Q: What surface of the target, a bacterial 3-dehydroquinate dehydratase, does this antibody Fv cover?

Target: MKKVLMMHGPSHNMFGHRDKNLYGTVTYEEINRKMEETAKELGLELEIFQSNHEGDFIDKVQEAFFQKVDAVIANPGGWTNSSIAVKDALDILTCPRVEVHMSNVFKKHNGTAQAETAKTATGVIIGFGAEAYCLALQAVAAILKD

Starting Fv: VH: QVQLQQPGTDLVKPGASVKLSCKASGYDFTKGAIHWVKQRPGQGLEWIGNIFPNSGKTNQNEKFKNKATLTVDKSSSTAYMHLSSLTSEDSAVYYCAIDLQRLDYWGQGTTLTVSS VL: DIVMTQSQKFMSTSVGDRVSVTCKASQNIGSFLAWYQQKPGQSPKALIYSASNRYSGVPDRFTGSGSGTDFTLTISDVQSEDLTEYFCEQYFRLPLTFGGGTKLEIK

Folding the sequences together gives this model.
Amino acid sequence: MKKVLMMHGPSHNMFGHRDKNLYGTVTYEEINRKMEETAKELGLELEIFQSNHEGDFIDKVQEAFFQKVDAVIANPGGWTNSSIAVKDALDILTCPRVEVHMSNVFKKHNGTAQAETAKTATGVIIGFGAEAYCLALQAVAAILKD
Amino acid sequence: QVQLQQPGTDLVKPGASVKLSCKASGYDFTKGAIHWVKQRPGQGLEWIGNIFPNSGKTNQNEKFKNKATLTVDKSSSTAYMHLSSLTSEDSAVYYCAIDLQRLDYWGQGTTLTVSS
Amino acid sequence: DIVMTQSQKFMSTSVGDRVSVTCKASQNIGSFLAWYQQKPGQSPKALIYSASNRYSGVPDRFTGSGSGTDFTLTISDVQSEDLTEYFCEQYFRLPLTFGGGTKLEIK
Repeated sequence: MKKVLMMHGPSHNMFGHRDKNLYGTVTYEEINRKMEETAKELGLELEIFQSNHEGDFIDKVQEAFFQKVDAVIANPGGWTNSSIAVKDALDILTCPRVEVHMSNVFKKHNGTAQAETAKTATGVIIGFGAEAYCLALQAVAAILKD
Repeated sequence: QVQLQQPGTDLVKPGASVKLSCKASGYDFTKGAIHWVKQRPGQGLEWIGNIFPNSGKTNQNEKFKNKATLTVDKSSSTAYMHLSSLTSEDSAVYYCAIDLQRLDYWGQGTTLTVSS
Repeated sequence: DIVMTQSQKFMSTSVGDRVSVTCKASQNIGSFLAWYQQKPGQSPKALIYSASNRYSGVPDRFTGSGSGTDFTLTISDVQSEDLTEYFCEQYFRLPLTFGGGTKLEIK
């Protein structure tokens, strides 16, 4: 069975509990439950990880590398632009990596907003809110089927 | 094509130090990790440690923490292992191996002989 | 450290046979196990990862099975080039550790 790691970035455990205009009303727990259901339907073994700490996130990427996970889905949140260390860690992966953001990060101020970690991802899913996560599982399933 | 080039042999005296090289080609050197493995004649394989060329981060077998130091030179796509205070117990073949998660390539190994 | 045990150091077989090489871990390692082939005077060559997944270019006659503590590499339709040494390796936890090896010999 193919192994997939979902990695949530800082404060993502608070989805549904703050700033509903930006993140909607769907909770972190509901996102993860739906991902687990979708992964089961796709025949994927899913592990879900979240941390507010760059070091934990980096260590988890390295663990995924050594454990030869078959794909990574990552929403690094603000670390996409603020953490060269997280970007460097994600860049060691040679498996498919799909980056997810709930909002369309490219619509921010004058089009100058960037997603630096996305530049080396296999694919990017942005702007679909909570649906982005299960769409990423579908994308991973398609890539791994080949 | 992914390749690792290691010198075939090296002869050193007890108490000396040696720096073993492992030149990589055929892939993005900043991806994945490089492992070092020891094999003595008639014995199994023993993991020394690894290094991530992108960050320079290492993980090392505690058994070798005072024996081996792992480094990389990104500009030459070369990994190095420095072995210090050599004894006859260090006489072995030393392999480097590229770990690209789903791709695994080994160098030919360097035969190190520590002899008076 | 996680100890990997290959209880048979030598196994006799013939070309065309089916042979199974076993490996036991000292603790549960899930499926984080690889198999390697090493011919005399050569570096190891990776065959299997995640207990059962073949690396690209590895012939179908090599199959891996098992999880937890007990693992098997099965070679169906043994070829003459397969009469060499096989190692298991766990990569569940550092330090990475290898089994002692199993040499396949002609009967």

A: It covers a mostly helical patch and the adjoining loops. VH F52 lies against the target's hydrophobic F65, F66 and I92, VH D99 forms a salt bridge with target K68, and VL aromatics meet target Q67 and K68. All structures and outcomes here are predicted, and none comes from measurement. Binder residues carry VH or VL, and numbering is sequential along each chain.

Q: Taking the starting Fv as the template, does the VH T30->V + VH D99->Y + VL Y55->F variant retain less affinity?

A: Yes, it is predicted to retain far less. VH T30 has no steady contact and VL Y55 only grazes target K68, whereas VH D99 pairs with that lysine and touches target F65. The variant has no reliable pose. Losing the salt bridge is a plausible cause, though the replacements aren't separated.

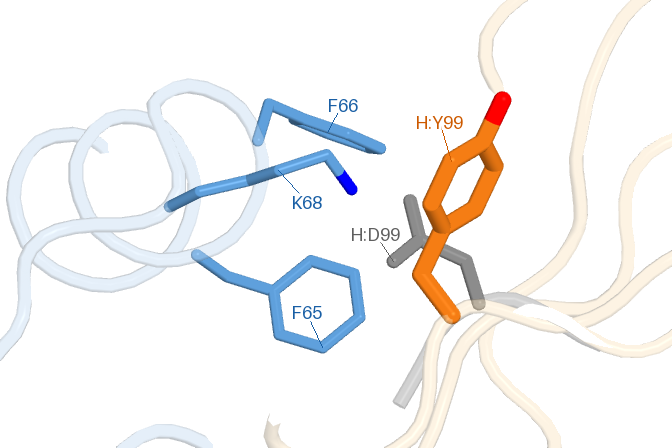
VH D99->Y is overlaid on the template's pose, with the old side chain gray, the new one orange and target F65, F66 and K68 blue. These views use one predicted model apiece and draw its polar contacts as dashes; the text follows the consensus of the predictions, so the two can differ.

Q: Would VH F52->W + VL Y55->W + VL Y91->F make the binder better?

A: Probably not; it looks far worse, with no dependable pose. Tryptophan may be too bulky where VH F52 fits against target F65, F66 and I92. However, VL Y91 also loses its hydroxyl beside target Q67 and K68, and VL 55 grows, so the blame is uncertain.

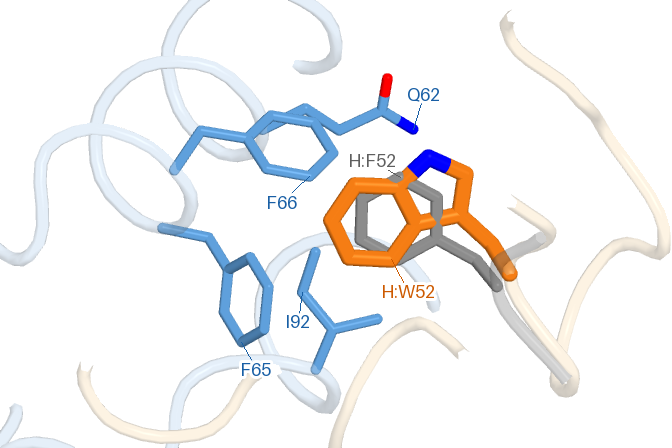
VH F52->W is overlaid on the template's pose beside target Q62, F65, F66 and I92.

Q: Would swapping the template for the VL F32->Y variant improve our hit?

A: No, the prediction is a setback. VL F32 rests against target K3 and Q67. Tyrosine adds only a hydroxyl, but the variant cannot be placed with confidence, and the contacts don't explain why.

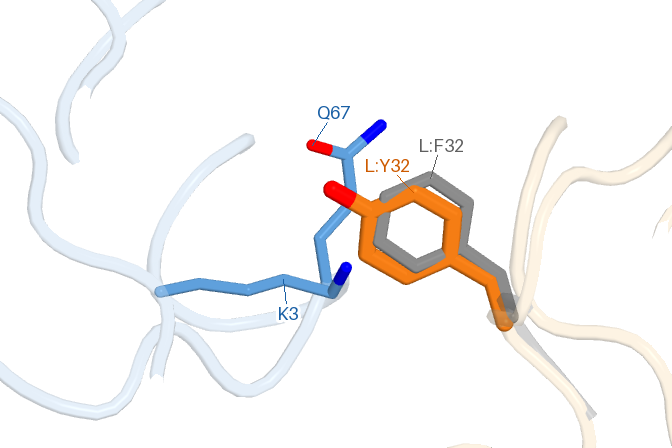
VL F32->Y is overlaid on the template's pose beside target K3 and Q67.

Q: How's binding affected by VH N54->K + VH L100->T + VL Y55->E?

A: Negatively, by a large predicted margin. In the template, VH N54 hydrogen-bonds to the backbone of target D88, VH L100 holds target T94 through packing and a backbone hydrogen bond, and VL Y55 brushes target K68. A long lysine may miss the first bond and a small threonine may pack less well, but no trustworthy pose confirms either.

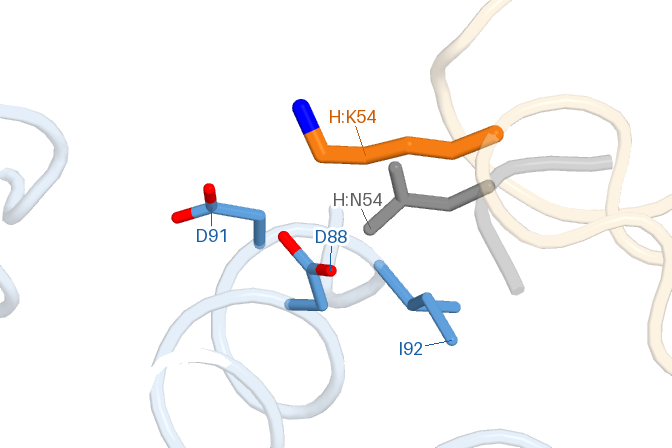
VH N54->K is shown with target D88, D91 and I92.

Q: Does VL Y91->H give better affinity than the template has?

A: No, far poorer predicted affinity. VL Y91 lies against target Q67 and K68. The smaller, more polar histidine may cover them less well in this template, although its placement is unresolved.

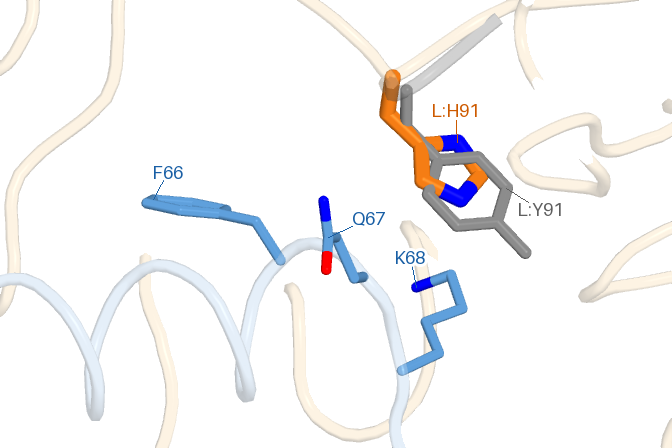
VL Y91->H is overlaid on the template's pose beside target F66, Q67 and K68.

Q: Which direction does binding move with VH K57->W?

A: Steeply downward in the prediction. VH K57 lies along target Q62 and hydrogen-bonds to it. Tryptophan removes the amine, perhaps without finding a compensating fit here; no convincing pose emerges.

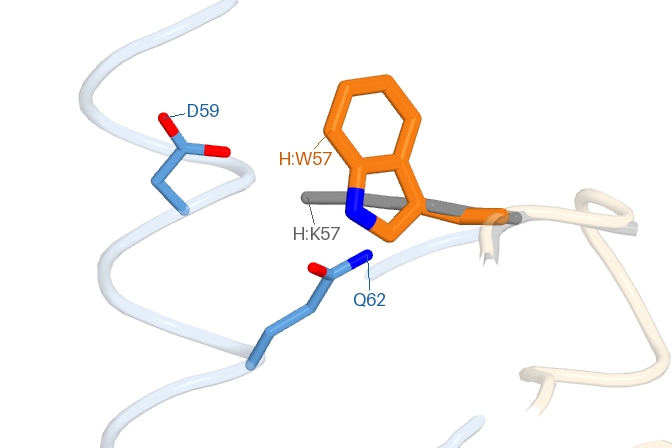
VH K57->W is overlaid on the template's pose beside target D59 and Q62.

Q: Does the VH A33->S + VH S55->A + VH R102->K variant retain less affinity than the template?

A: No, it is predicted to hold more, and it becomes the template. VH R102 only skims target D70 and its surroundings, while lysine forms a salt bridge with D70 and hydrogen-bonds to the backbone of target K68. VH S33 keeps alanine's contact with target F65, VH A55 just reaches target D88, and VH Q101 loses a bond to the backbone of target V69. The new charge pair may drive the gain, but it isn't isolated.

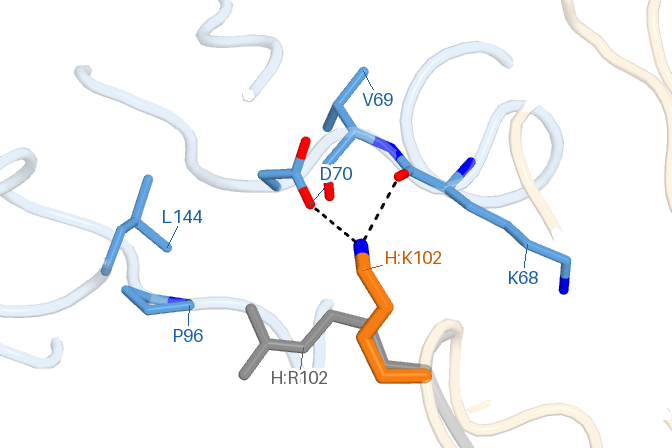
VH R102->K is shown with target K68, V69, D70, P96 and L144.

Q: Would VH F52->E + VH K102->R + VL F32->Y make the binder better?

A: Probably not; it looks far worse and lacks a reliable pose. Glutamate puts a charge where VH F52 covers target F65, F66 and I92, which is likely costly. The variant also gives up the lysine paired with target D70 and repeats a VL replacement that fares poorly alone.

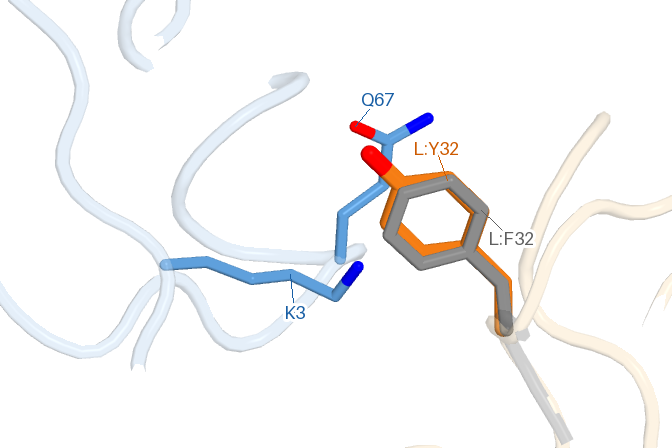
VL F32->Y is overlaid on the template's pose near target K3 and Q67.

Q: Would swapping the template for VH F52->Y + VH Q101->L + VH K102->R improve our hit?

A: No, a large computed setback, with no settled pose. VH Q101 hydrogen-bonds to target T94 and the backbone of target C95, which a leucine side chain cannot do. Adding a hydroxyl at the hydrophobic contact of VH F52, or disturbing the salt bridge of VH K102, could also contribute.

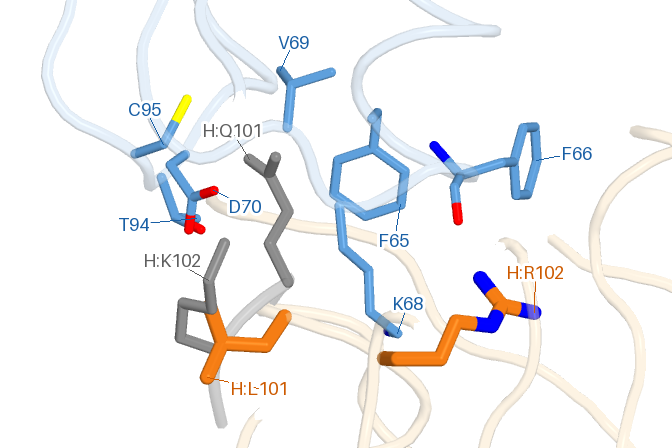
VH Q101->L + VH K102->R is overlaid on the template's pose near target F65, K68, D70, T94 and C95.

Q: How's binding affected by VH K57->W on the current template?

A: Positively, with a large predicted gain, and this variant becomes the template. Here VH K57 only grazes target I58 and Q62. Tryptophan spreads over target I58, A85, D88, A89 and I92, a largely nonpolar surface suited to a broad ring, and VH N59 gains a hydrogen bond to target Q62. The same replacement does badly in the starting Fv, possibly because there the lysine has a hydrogen bond to lose.

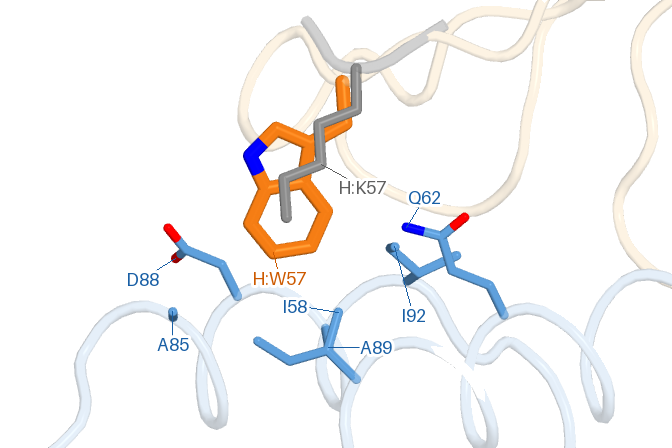
VH K57->W is shown with target I58, Q62, A85, D88, A89 and I92.

Q: Does VH L103->E + VL F32->Y + VL Y91->H give better affinity than the template has?

A: Yes, better predicted affinity, and all three carry forward. VL H91 keeps the packing against target Q67 and K68 and adds a hydrogen bond to the backbone of target F66. VL Y32 touches target K3 and Q67, where this template's phenylalanine meets only Q67. VH K102 now packs against target D70, though it also nears the like charge of target K2.

VH 103 has no steady contact before or after. Each VL replacement hurts alone in the starting Fv, so their effect seems to depend on each other, on VH E103 or on the earlier changes.

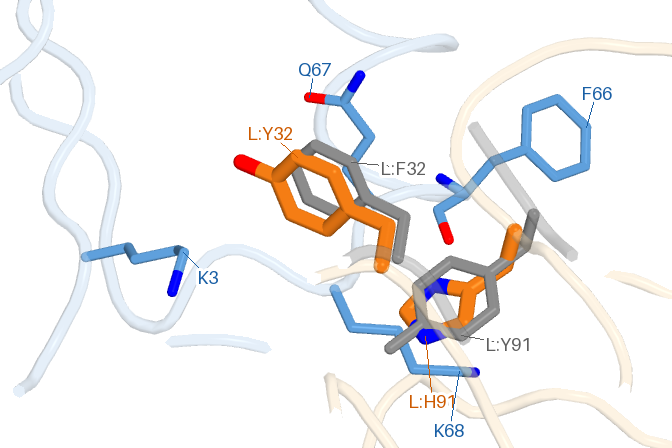
VL Y91->H + VL F32->Y is shown with target K3, F66, Q67 and K68.

Q: Which direction does binding move with VH K31->R?

A: Nowhere; predicted binding stays about flat, and the template stands. Lysine's hydrogen bond to the backbone of target D91 gives way to glancing contacts with target D91, L93 and T94, suggesting that this bond is dispensable.

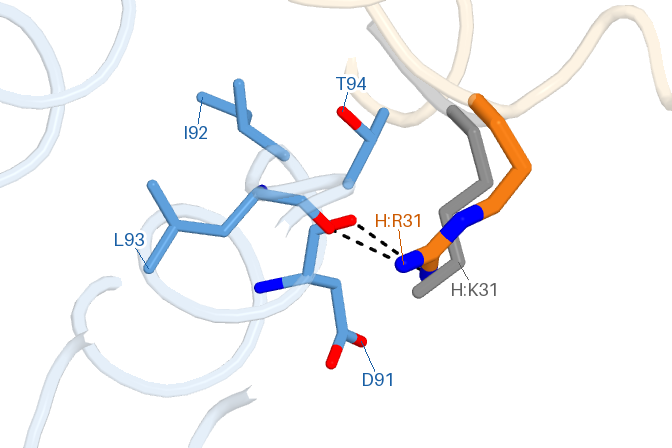
VH K31->R is shown with target D91, I92, L93 and T94.

Q: Does the VH W57->R + VL Y32->F + VL F92->S variant retain less affinity?

A: No, it is expected to retain about the same, so the template stays. VL F32 still meets target K3 and Q67, and VL S92 keeps the bond to target Q67, which uses the binder's backbone. Yet VH R57 merely brushes target I58, Q62 and A85, and VH K102 loses its packing against target D70. The contacts don't explain why giving up tryptophan's broad coverage costs so little.

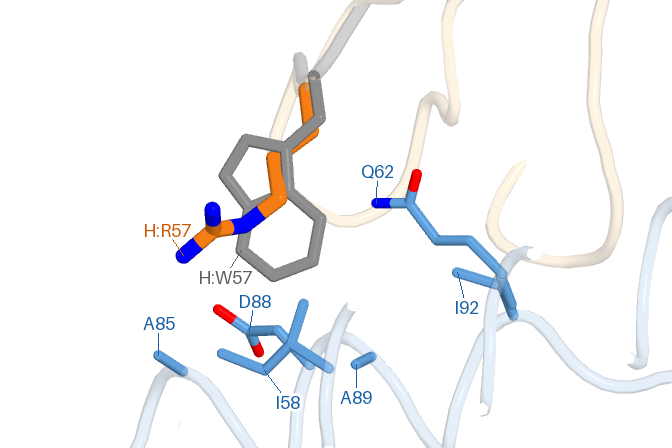
VH W57->R is shown with target I58, Q62, A85, D88, A89 and I92.

Q: Would VH G32->Q + VL Y55->T + VL L94->D make the binder better?

A: Probably not; it looks far worse and cannot be reliably placed. VH G32 bonds backbone to backbone with target I92, an approach that a side chain might obstruct. VL L94 rests on target F66, a poor partner for aspartate, while VL Y55 scarcely reaches target K68. Either of the first two losses could explain the result.

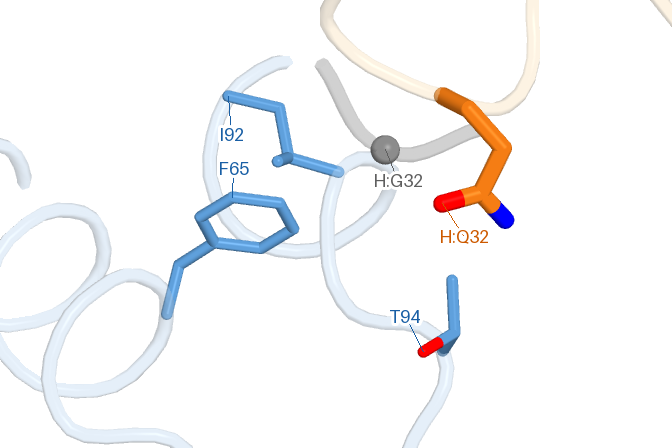
VH G32->Q is overlaid on the template's pose beside target F65, I92 and T94.

Q: Would swapping the template for the VH F52->D variant improve our hit?

A: No, a large predicted setback. VH F52 nestles among target Q62, F65, F66 and I92, and the aspartate variant has no credible pose. A short, charged side chain probably cannot replace that nonpolar packing.

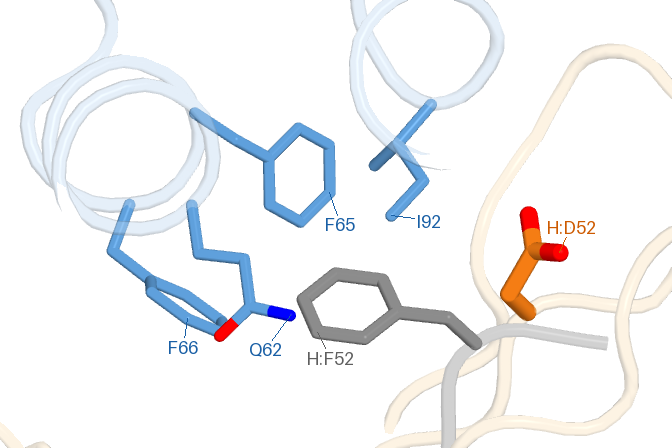
VH F52->D is shown with target Q62, F65, F66 and I92.

Q: Which design is best overall?

A: The template carrying VH A33->S + VH S55->A + VH K57->W + VH R102->K + VH L103->E + VL F32->Y + VL Y91->H. It is predicted to bind far better than the start, with a confidently modelled interface.

Its sequence: VH: QVQLQQPGTDLVKPGASVKLSCKASGYDFTKGSIHWVKQRPGQGLEWIGNIFPNAGWTNQNEKFKNKATLTVDKSSSTAYMHLSSLTSEDSAVYYCAIDLQKEDYWGQGTTLTVSS VL: DIVMTQSQKFMSTSVGDRVSVTCKASQNIGSYLAWYQQKPGQSPKALIYSASNRYSGVPDRFTGSGSGTDFTLTISDVQSEDLTEYFCEQHFRLPLTFGGGTKLEIK

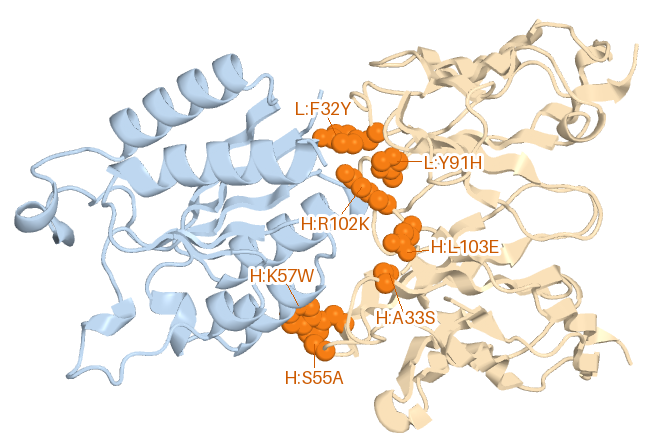
The whole final complex shows the target in pale blue and the binder in pale orange, with side chains that differ from the start as orange spheres.

Q: What does this target want from a binder?

A: The predictions favor nonpolar cover for target F65, F66 and I92, with phenylalanine at VH 52 and leucine at VL 94. Tryptophan at VH 57 extends that cover toward target I58 and A89 in a suitable background, although a variant with arginine there does about as well.

Around that center, they favor complementary charges, VH D99 for target K68 and VH K102 for target D70. Hydrogen bonds to the target's backbone come from VH G32, VH N54, VH Q101 and VL H91, and an aromatic at VL 32 meets target K3 and Q67. VH 31 and VL 92 appear more tolerant.

They disfavor acidic side chains against the hydrophobic center, most clearly at VH 52. Variants that replace VH G32, VH N54, VH D99 or VH Q101 also fare badly, though always alongside other changes. Replacements at VH 57, VL 32 and VL 91 are best judged in context, since one that hurts in one template can belong to a better design in another.